Ranking minibinder variants against a bacterial helicase

The target is a bacterial DEAD/DEAH box helicase.

Target sequence: MVETIYEQLKTPKPIEELHQRLNEAGVKWNMSQLQLFLLMDSNIKRTGDLYSAGGNNLNTIILDIVDKVMDGKPIAPIRKIIEYVPNDIIVSAEEISRIAESSGKYILHSNGAVLMRMKN

Starting binder: SSSRGRRLLRAFEAGDPEARRAVAEYFQSHLRRKGYPVPSVKEAQRSLGNSPVSRETNIEFVRANIAVVIRNQ

Computed backbone of the complex, before any changes:
């Protein structure tokens, strides 16, 4: 049930389309129920009239890219990480560094351009 | 706490007549903590049972929202 909702929210959509798609997939919530769930779940983002499950998915995607670029290396430029971000994802270097630091595995160099692996 | 949410779900599944209001208040408390708009108890209760959806659908809806509250605690 909730997995189906998140699958539909992988692409941003307005609530009316989301409701129709969920009903077609067997999730028979009425509009009031859908509206309340969209408000309750902090993993769901609203941009204008569009809903998506973006924030946690973005952080997971970006952190996976950072882990792969940093694998076996003490240091890597953020520009290198940006090269691996899929074209359909819009993300800034500042956001990448924030996500990387939130993992507790990396720290941004004072120059603002390079990620370093945190020492144990 | 996660134990309160699980107790409320069991009460709602059992058809306890007080469970609908208690669940609505639990959702309100979550929304208040998050700083989101908080529907009235009457509006929240409408989502819990004043709809042409089945009892099974209502239970699944309540379960989904309780899981959200527990995850975000």
């Amino acid at each position: 049930m909730v997995e189906t909702i998140y699958e539909q929210l992988k692409t941003p959509k307005p609530i009316e389309e989301l409701h129709q798609r969920l009903n077609e997939a067997g999730v028979k919530w009425n509009m009031s129920q859908l509206q309340l769930f969209l408000l309750m779940d902090s993993n769901i983002k609203r941009t204008g009239d569009l809903y998506s499950a973006g924030g946690n998915n973005l952080n997971t995607i970006i952190l996976d890219i950072v882990d792969k670029v940093m694998d076996g290396k003490p240091i890597a430029p953020i520009r290198k990480i940006i090269e691996y971000v899929p074209n359909d994802i819009i993300v800034s270097a500042e956001e990448i560094s924030r996500i990387a630091e939130s993992s507790g595995k990396y720290i941004l160099h004072s120059n603002g351009a390079v990620l370093m692996r945190m020492k144990n | 706490s996660s134990s309160r949410g699980r107790r409320l779900l069991r009460a709602f599944e059992a058809g306890d007549p007080e469970a609908r209001r208690a669940v609505a208040e639990y959702f309100q408390s979550h929304l208040r903590r998050k700083g989101y708009p908080v529907p009235s108890v009457k509006e929240a209760q409408r989502s819990l049972g004043n709809s042409p959806v089945s009892r099974e659908t209502n239970i699944e809806f309540v379960r989904a929202n309780i899981a959200v509250v527990i995850r975000n605690q």

All structures and outcomes here are computed predictions, not measurements, and real binding may differ.

1. Q: With the starting binder as the reference, what do T57G and V68K in its helix 4 do?

A: They bring a large predicted loss. In the reference, Thr57 rests on target Trp29, and Val68 on target Phe37 and Asp41. The mutant cannot be placed reliably. Glycine may loosen the helix and lysine may suit the aromatic neighbor poorly, but their effects cannot be separated.

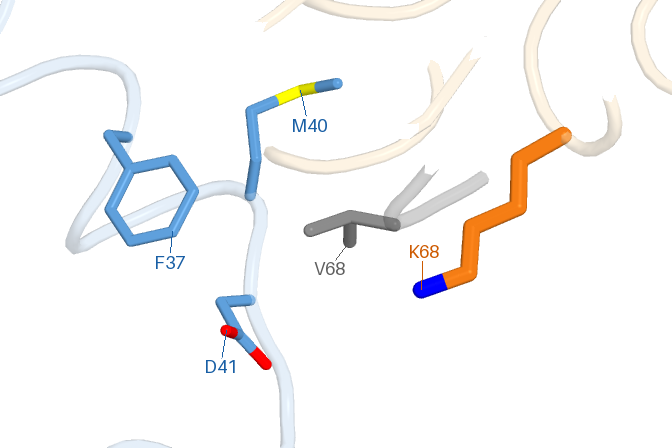
V68K laid onto the reference pose near target Phe37, Met40 and Asp41, with the old side chain gray, the new one orange and target residues blue. These views use one predicted model apiece and draw its polar contacts as dashes; the text counts only contacts that most of the models share.

2. Q: How does F27W, a larger ring in binder helix 2, compare?

A: This mutant is expected to be a weaker binder. Phe27 lies against target Met40; tryptophan keeps that contact and also reaches target Leu36. The added contact does not explain the loss, though the bulkier ring may fit awkwardly.

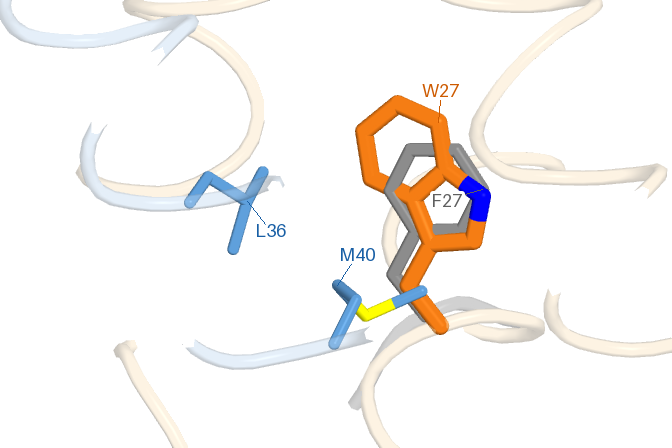
F27W beside target Leu36 and Met40.

3. Q: And F27Y, which adds a hydroxyl at the same position?

A: The predicted loss is large. Tyrosine also touches target Leu36 as well as Met40. Since it is smaller than tryptophan, size alone is an unlikely cause; placing a polar group among nonpolar side chains may be costly.

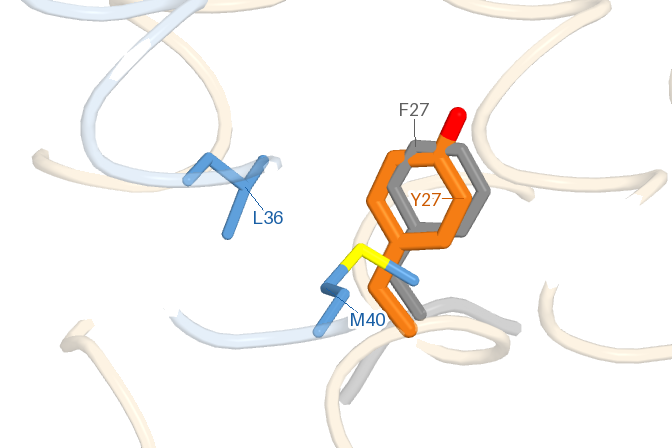
F27Y beside target Leu36 and Met40.

4. Q: What follows from L31P, also in helix 2?

A: A much weaker binder is expected. Leu31 covers target Leu39 and Met40 in the reference, while the mutant has no dependable pose. Proline lacks the backbone hydrogen that a helix uses for bonding, so it may distort the helix besides removing leucine's nonpolar surface.

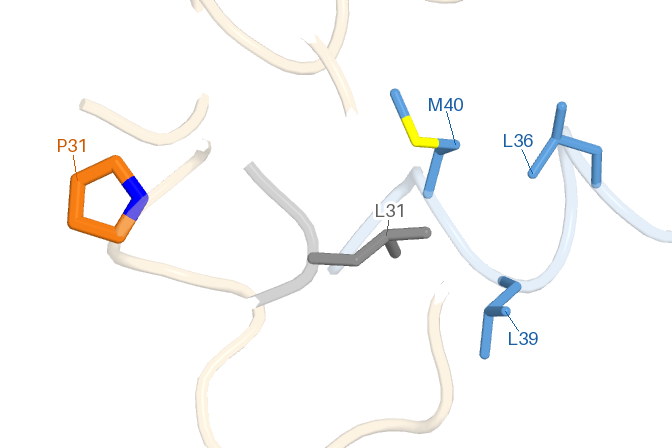
L31P laid onto the reference pose near target Leu36, Leu39 and Met40.

5. Q: What about H30Y, S47L and T57S, in helices 2, 3 and 4?

A: Predicted binding is about level, and the reference stays. Tyr30 preserves histidine's hydrogen bond to the target Met40 backbone. Leu47 trades serine's bond to the target Ser32 backbone for wider contact across target Ser32, Gln33 and Leu36. Ser57 only grazes target Trp29, where threonine rested. These effects may cancel, or each may be small.

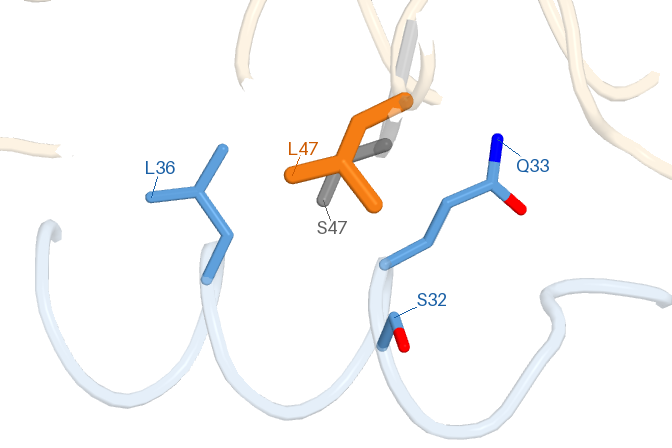
S47L with target Ser32, Gln33 and Leu36.

6. Q: How does A44I in helix 3 fare?

A: It gives a predicted gain and becomes the reference. Ala44 has no lasting target contact, whereas isoleucine reaches target Leu36, plausibly filling a nonpolar gap. Binder Pro39 also meets target Leu39, and binder Val68 meets target Met40.

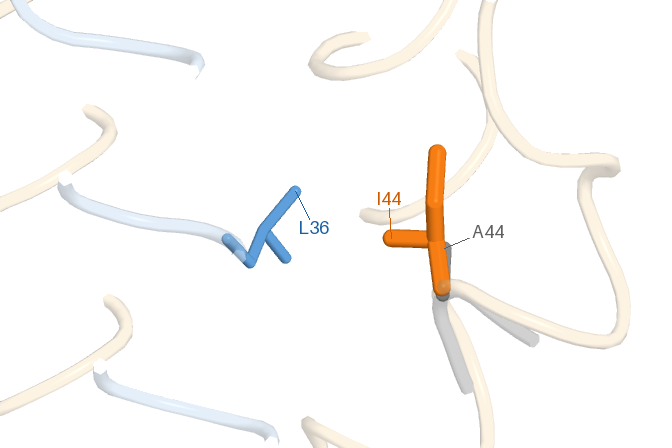
A44I beside target Leu36.

7. Q: With Ile44 carried forward, what do F27M and Q28L in helix 2 and the loop edit V38T do?

A: The prediction hardly moves, so none is kept. Met27 retains the contact with target Met40 and adds target Leu36, suggesting that a flexible nonpolar chain can stand in for phenylalanine. Binder positions 28 and 38 make no consistent contact before or after.

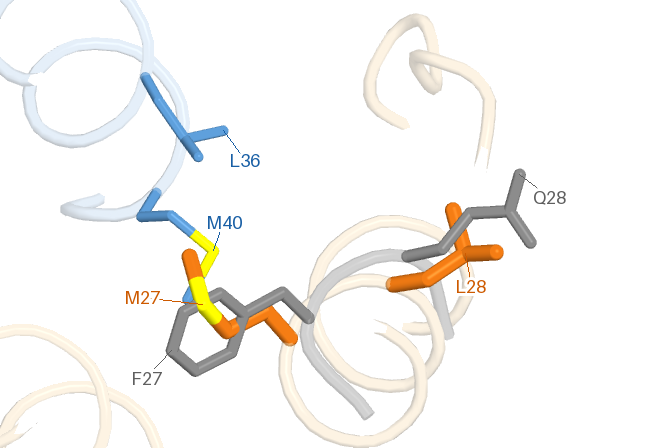
F27M and Q28L with target Leu36 and Met40.

8. Q: Suppose K34T in helix 2 joins A64R and R71K in helix 4?

A: The result is a large predicted loss. Thr34 drops lysine's hydrogen bond to the target Leu39 backbone. Lys71, though still positive, loses arginine's bond to target Tyr6 and salt bridge with target Asp41. Arg64 puts a long charged chain against target Val2, Trp29 and Phe37, where alanine touched the two rings. Any of these could contribute.

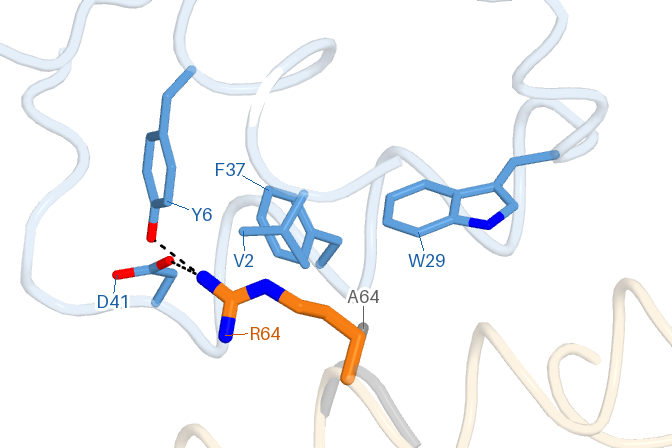
A64R among target Val2, Tyr6, Trp29, Phe37 and Asp41.

9. Q: What comes of S47I in helix 3 with N72Q in helix 4?

A: This mutant is expected to be a stronger binder, and both edits enter the reference. Ile47 exchanges serine's hydrogen bonds for packing across target Ser32, Gln33 and Leu36. Asn72 only brushes the target, while glutamine, one carbon longer, hydrogen-bonds to target Asp41 and Ser42. Either edit, or both, may be responsible.

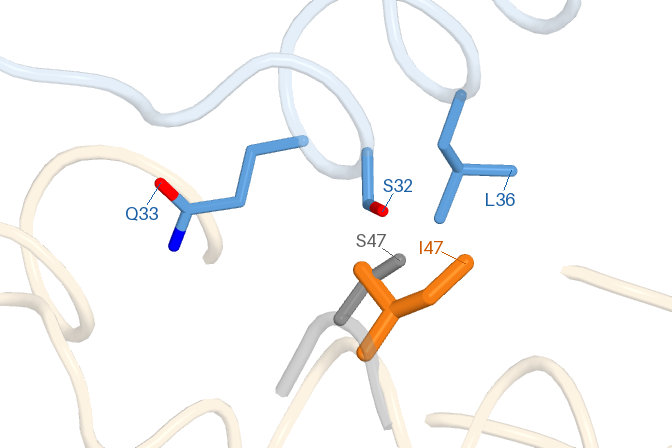
S47I with target Ser32, Gln33 and Leu36.

10. Q: How does F27W behave alongside Q72I?

A: Together they produce a large predicted loss, with no trustworthy pose to inspect. Tryptophan was already unfavorable alone, and isoleucine's side chain cannot reproduce glutamine's hydrogen bonds to target Asp41 and Ser42. The two costs may add up.

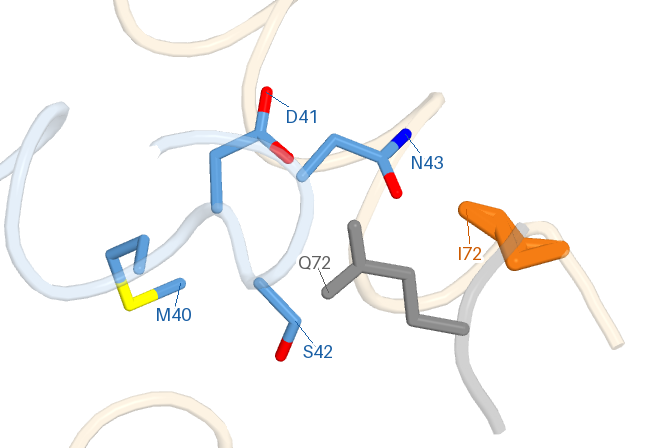
Q72I laid onto the reference pose near target Met40, Asp41, Ser42 and Asn43.

11. Q: What if H30W and Q72S accompany the loop edit Y36V?

A: Expected binding is essentially unchanged, and the reference stands. Trp30 keeps the bond to the target Met40 backbone, and Val36 touches target Leu39, which tyrosine does not steadily reach. Ser72 loses glutamine's hydrogen bonds, so either those are dispensable or the other edits compensate.

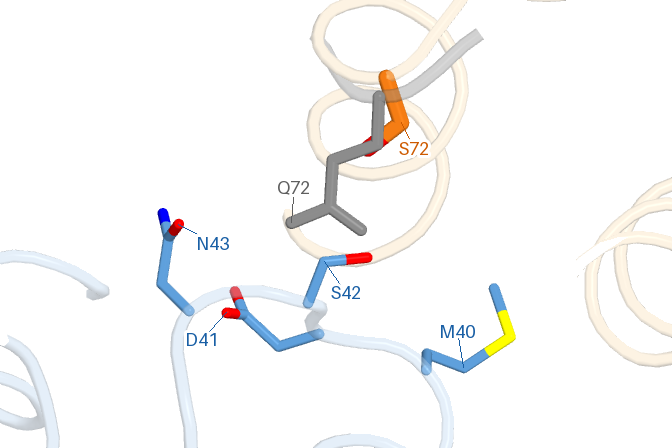
Q72S near target Met40, Asp41, Ser42 and Asn43.

12. Q: What do the loop edits Y36R, N50S and P52D do together?

A: They yield a predicted gain, and this mutant becomes the reference. None of the old residues has a steady target contact. Arg36 hydrogen-bonds to the target Leu39 backbone and lies along target Leu39 and Ser42, while Ser50 and Asp52 both bond to target Asn30. Collectively, these seem to outweigh the contacts lost by binder Lys34 and Ala64.

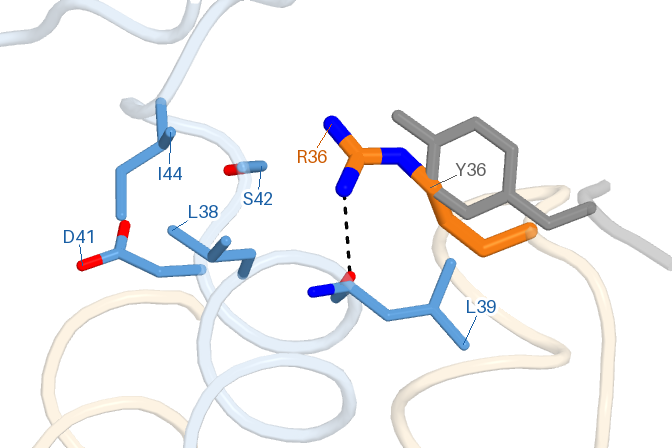
Y36R with target Leu38, Leu39, Asp41, Ser42 and Ile44.

13. Q: Where does L31D with Q72M rank?

A: It is expected to bind more weakly. Asp31 loses leucine's hold on target Leu39 and Met40, and neighboring binder His30 lets go of target Met40 too. A charge probably suits this nonpolar patch poorly. Met72 may share the blame, staying against target Asp41 and Ser42 without glutamine's hydrogen bonds.

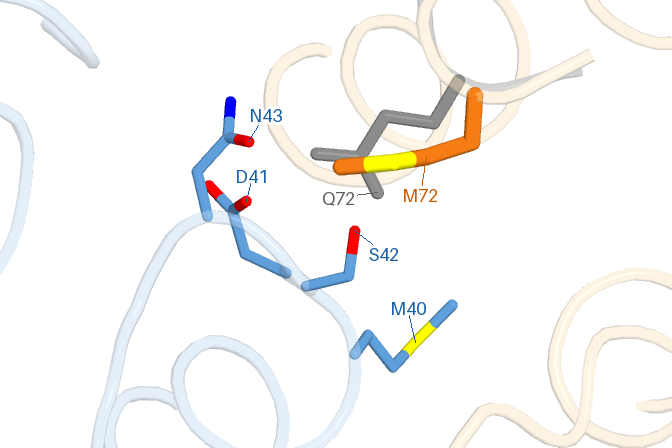
Q72M near target Met40, Asp41, Ser42 and Asn43.

14. Q: How about F27Y with the loop edit D52I and N65I in helix 4?

A: The combination is a predicted loss. Tyr27 now hydrogen-bonds to the target Leu36 backbone, and Ile65 adds target Phe37 to asparagine's contact with target Met40. However, Ile52 gives up aspartate's bond to target Asn30. That missing bond and the previously unfavorable tyrosine are both plausible causes.

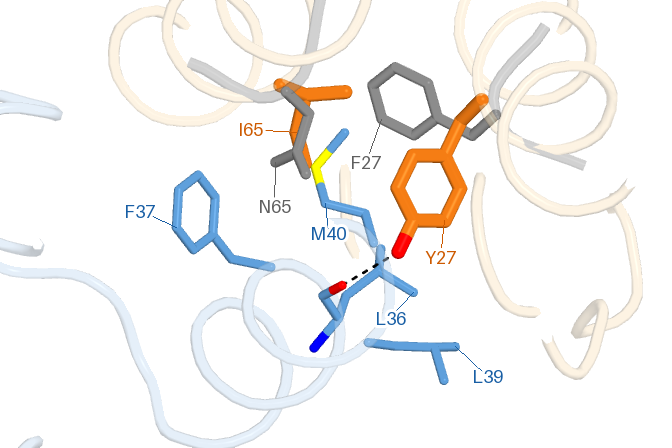
F27Y and N65I with target Leu36, Phe37, Leu39 and Met40.

15. Q: What happens when T57Y, V69Y and Q72F put aromatic rings along helix 4?

A: A far weaker binder is predicted. Tyr57 meets target Lys28 instead of Trp29, Tyr69 finds no stable partner, and Phe72 touches target Ser42 and Asn43 without glutamine's hydrogen bonds. Binder Arg71 also loses its salt bridge with target Asp41, so the rings may shift how the helix sits.

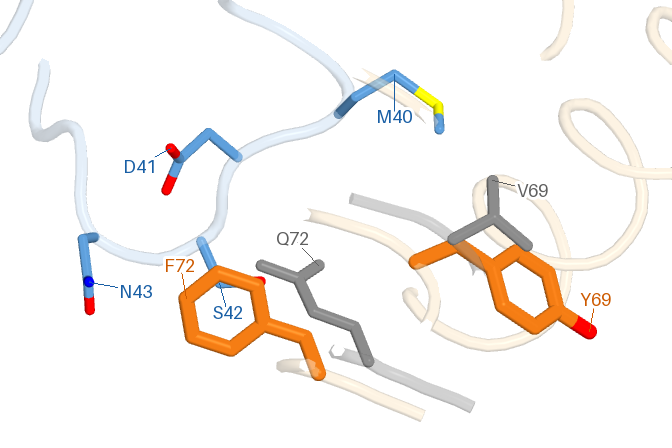
Q72F and V69Y near target Met40, Asp41, Ser42 and Asn43.

16. Q: What does L31W do alone?

A: It brings a predicted loss. Tryptophan keeps contact with target Met40 but leaves target Leu39 for Ser42, and binder His30 loses its bond to the target Met40 backbone. Being hydrophobic is apparently not enough here; the large ring seems to displace its neighbor.

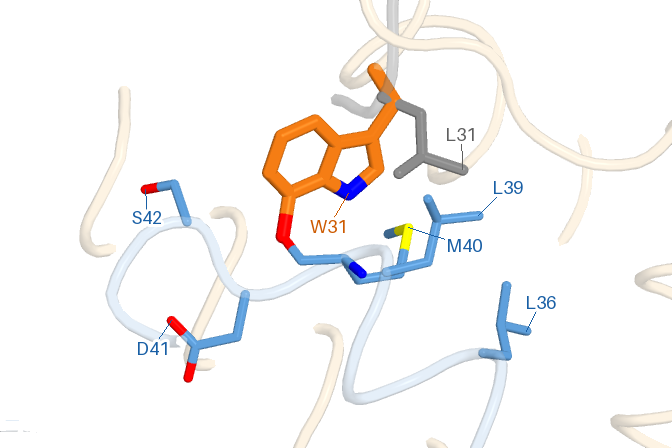
L31W among target Leu36, Leu39, Met40, Asp41 and Ser42.

17. Q: What if R36M and R71W replace two of the binder's arginines?

A: Little change is predicted, and neither edit is kept. Met36 still touches target Leu39 but loses the backbone bond. Trp71 merely skims target Val2, giving up the links to target Tyr6 and Asp41. The contacts do not explain why this is tolerated.

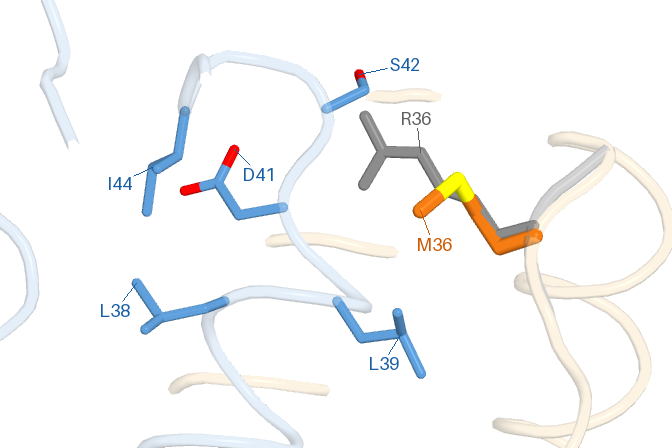
R36M with target Leu38, Leu39, Asp41, Ser42 and Ile44.

18. Q: How do E60I and N65W in helix 4 compare with the reference?

A: This mutant is expected to be a much weaker binder. Ile60 touches target Met1 as glutamate did, and Trp65 spreads from target Met40 onto Phe37. Meanwhile, binder His30 and Gln72 lose their bonds to the target backbone. Tryptophan may wedge the surfaces apart, although its effect is not isolated.

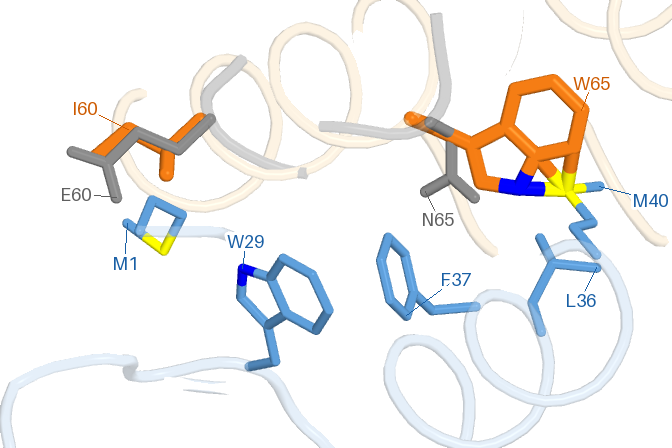
N65W and E60I with target Met1, Trp29, Leu36, Phe37 and Met40.

The best design is mutant 12, which carries Y36R, A44I, S47I, N50S, P52D and N72Q. It shows a large predicted gain over the start and a confidently modelled interface.

Final binder: SSSRGRRLLRAFEAGDPEARRAVAEYFQSHLRRKGRPVPSVKEIQRILGSSDVSRETNIEFVRANIAVVIRQQ

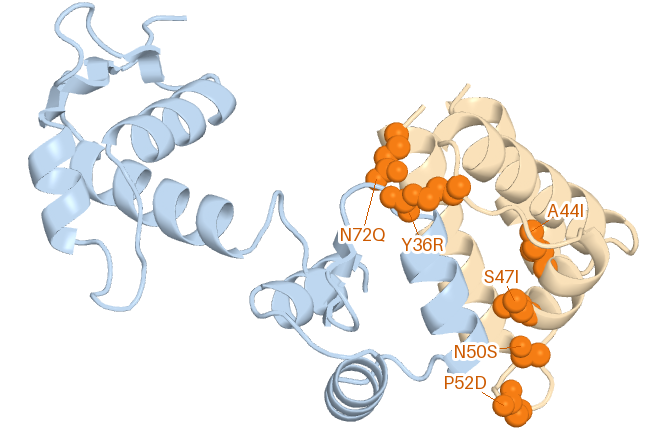
The final complex, with the target pale blue, the binder pale orange and side chains that differ from the start as orange spheres.

The predictions favor moderately sized nonpolar side chains over target Leu36, Leu39 and Met40: phenylalanine or perhaps methionine at binder position 27, leucine at 31, and isoleucine at 44 and 47. Only A44I earns its gain alone, although its contact with target Leu36 is not evident in the final model. Binder Thr57, Phe61, Ala64 and Val68 cover the patch around target Trp29 and Phe37.

Around this core, the favored design uses polar side chains: binder Ser50 and Asp52 for target Asn30, binder His30 and Arg36 for the target backbone, and binder Arg71 and Gln72 around target Asp41 and Ser42. Positions 30, 36, 71 and 72 accept some replacements in combination, so a modelled bond is not necessarily essential.

The predictions disfavor tyrosine or tryptophan at binder position 27, and proline, tryptophan or probably aspartate at 31. Combined edits also caution against crowding helix 4 with large rings or placing positive charges beside target Phe37.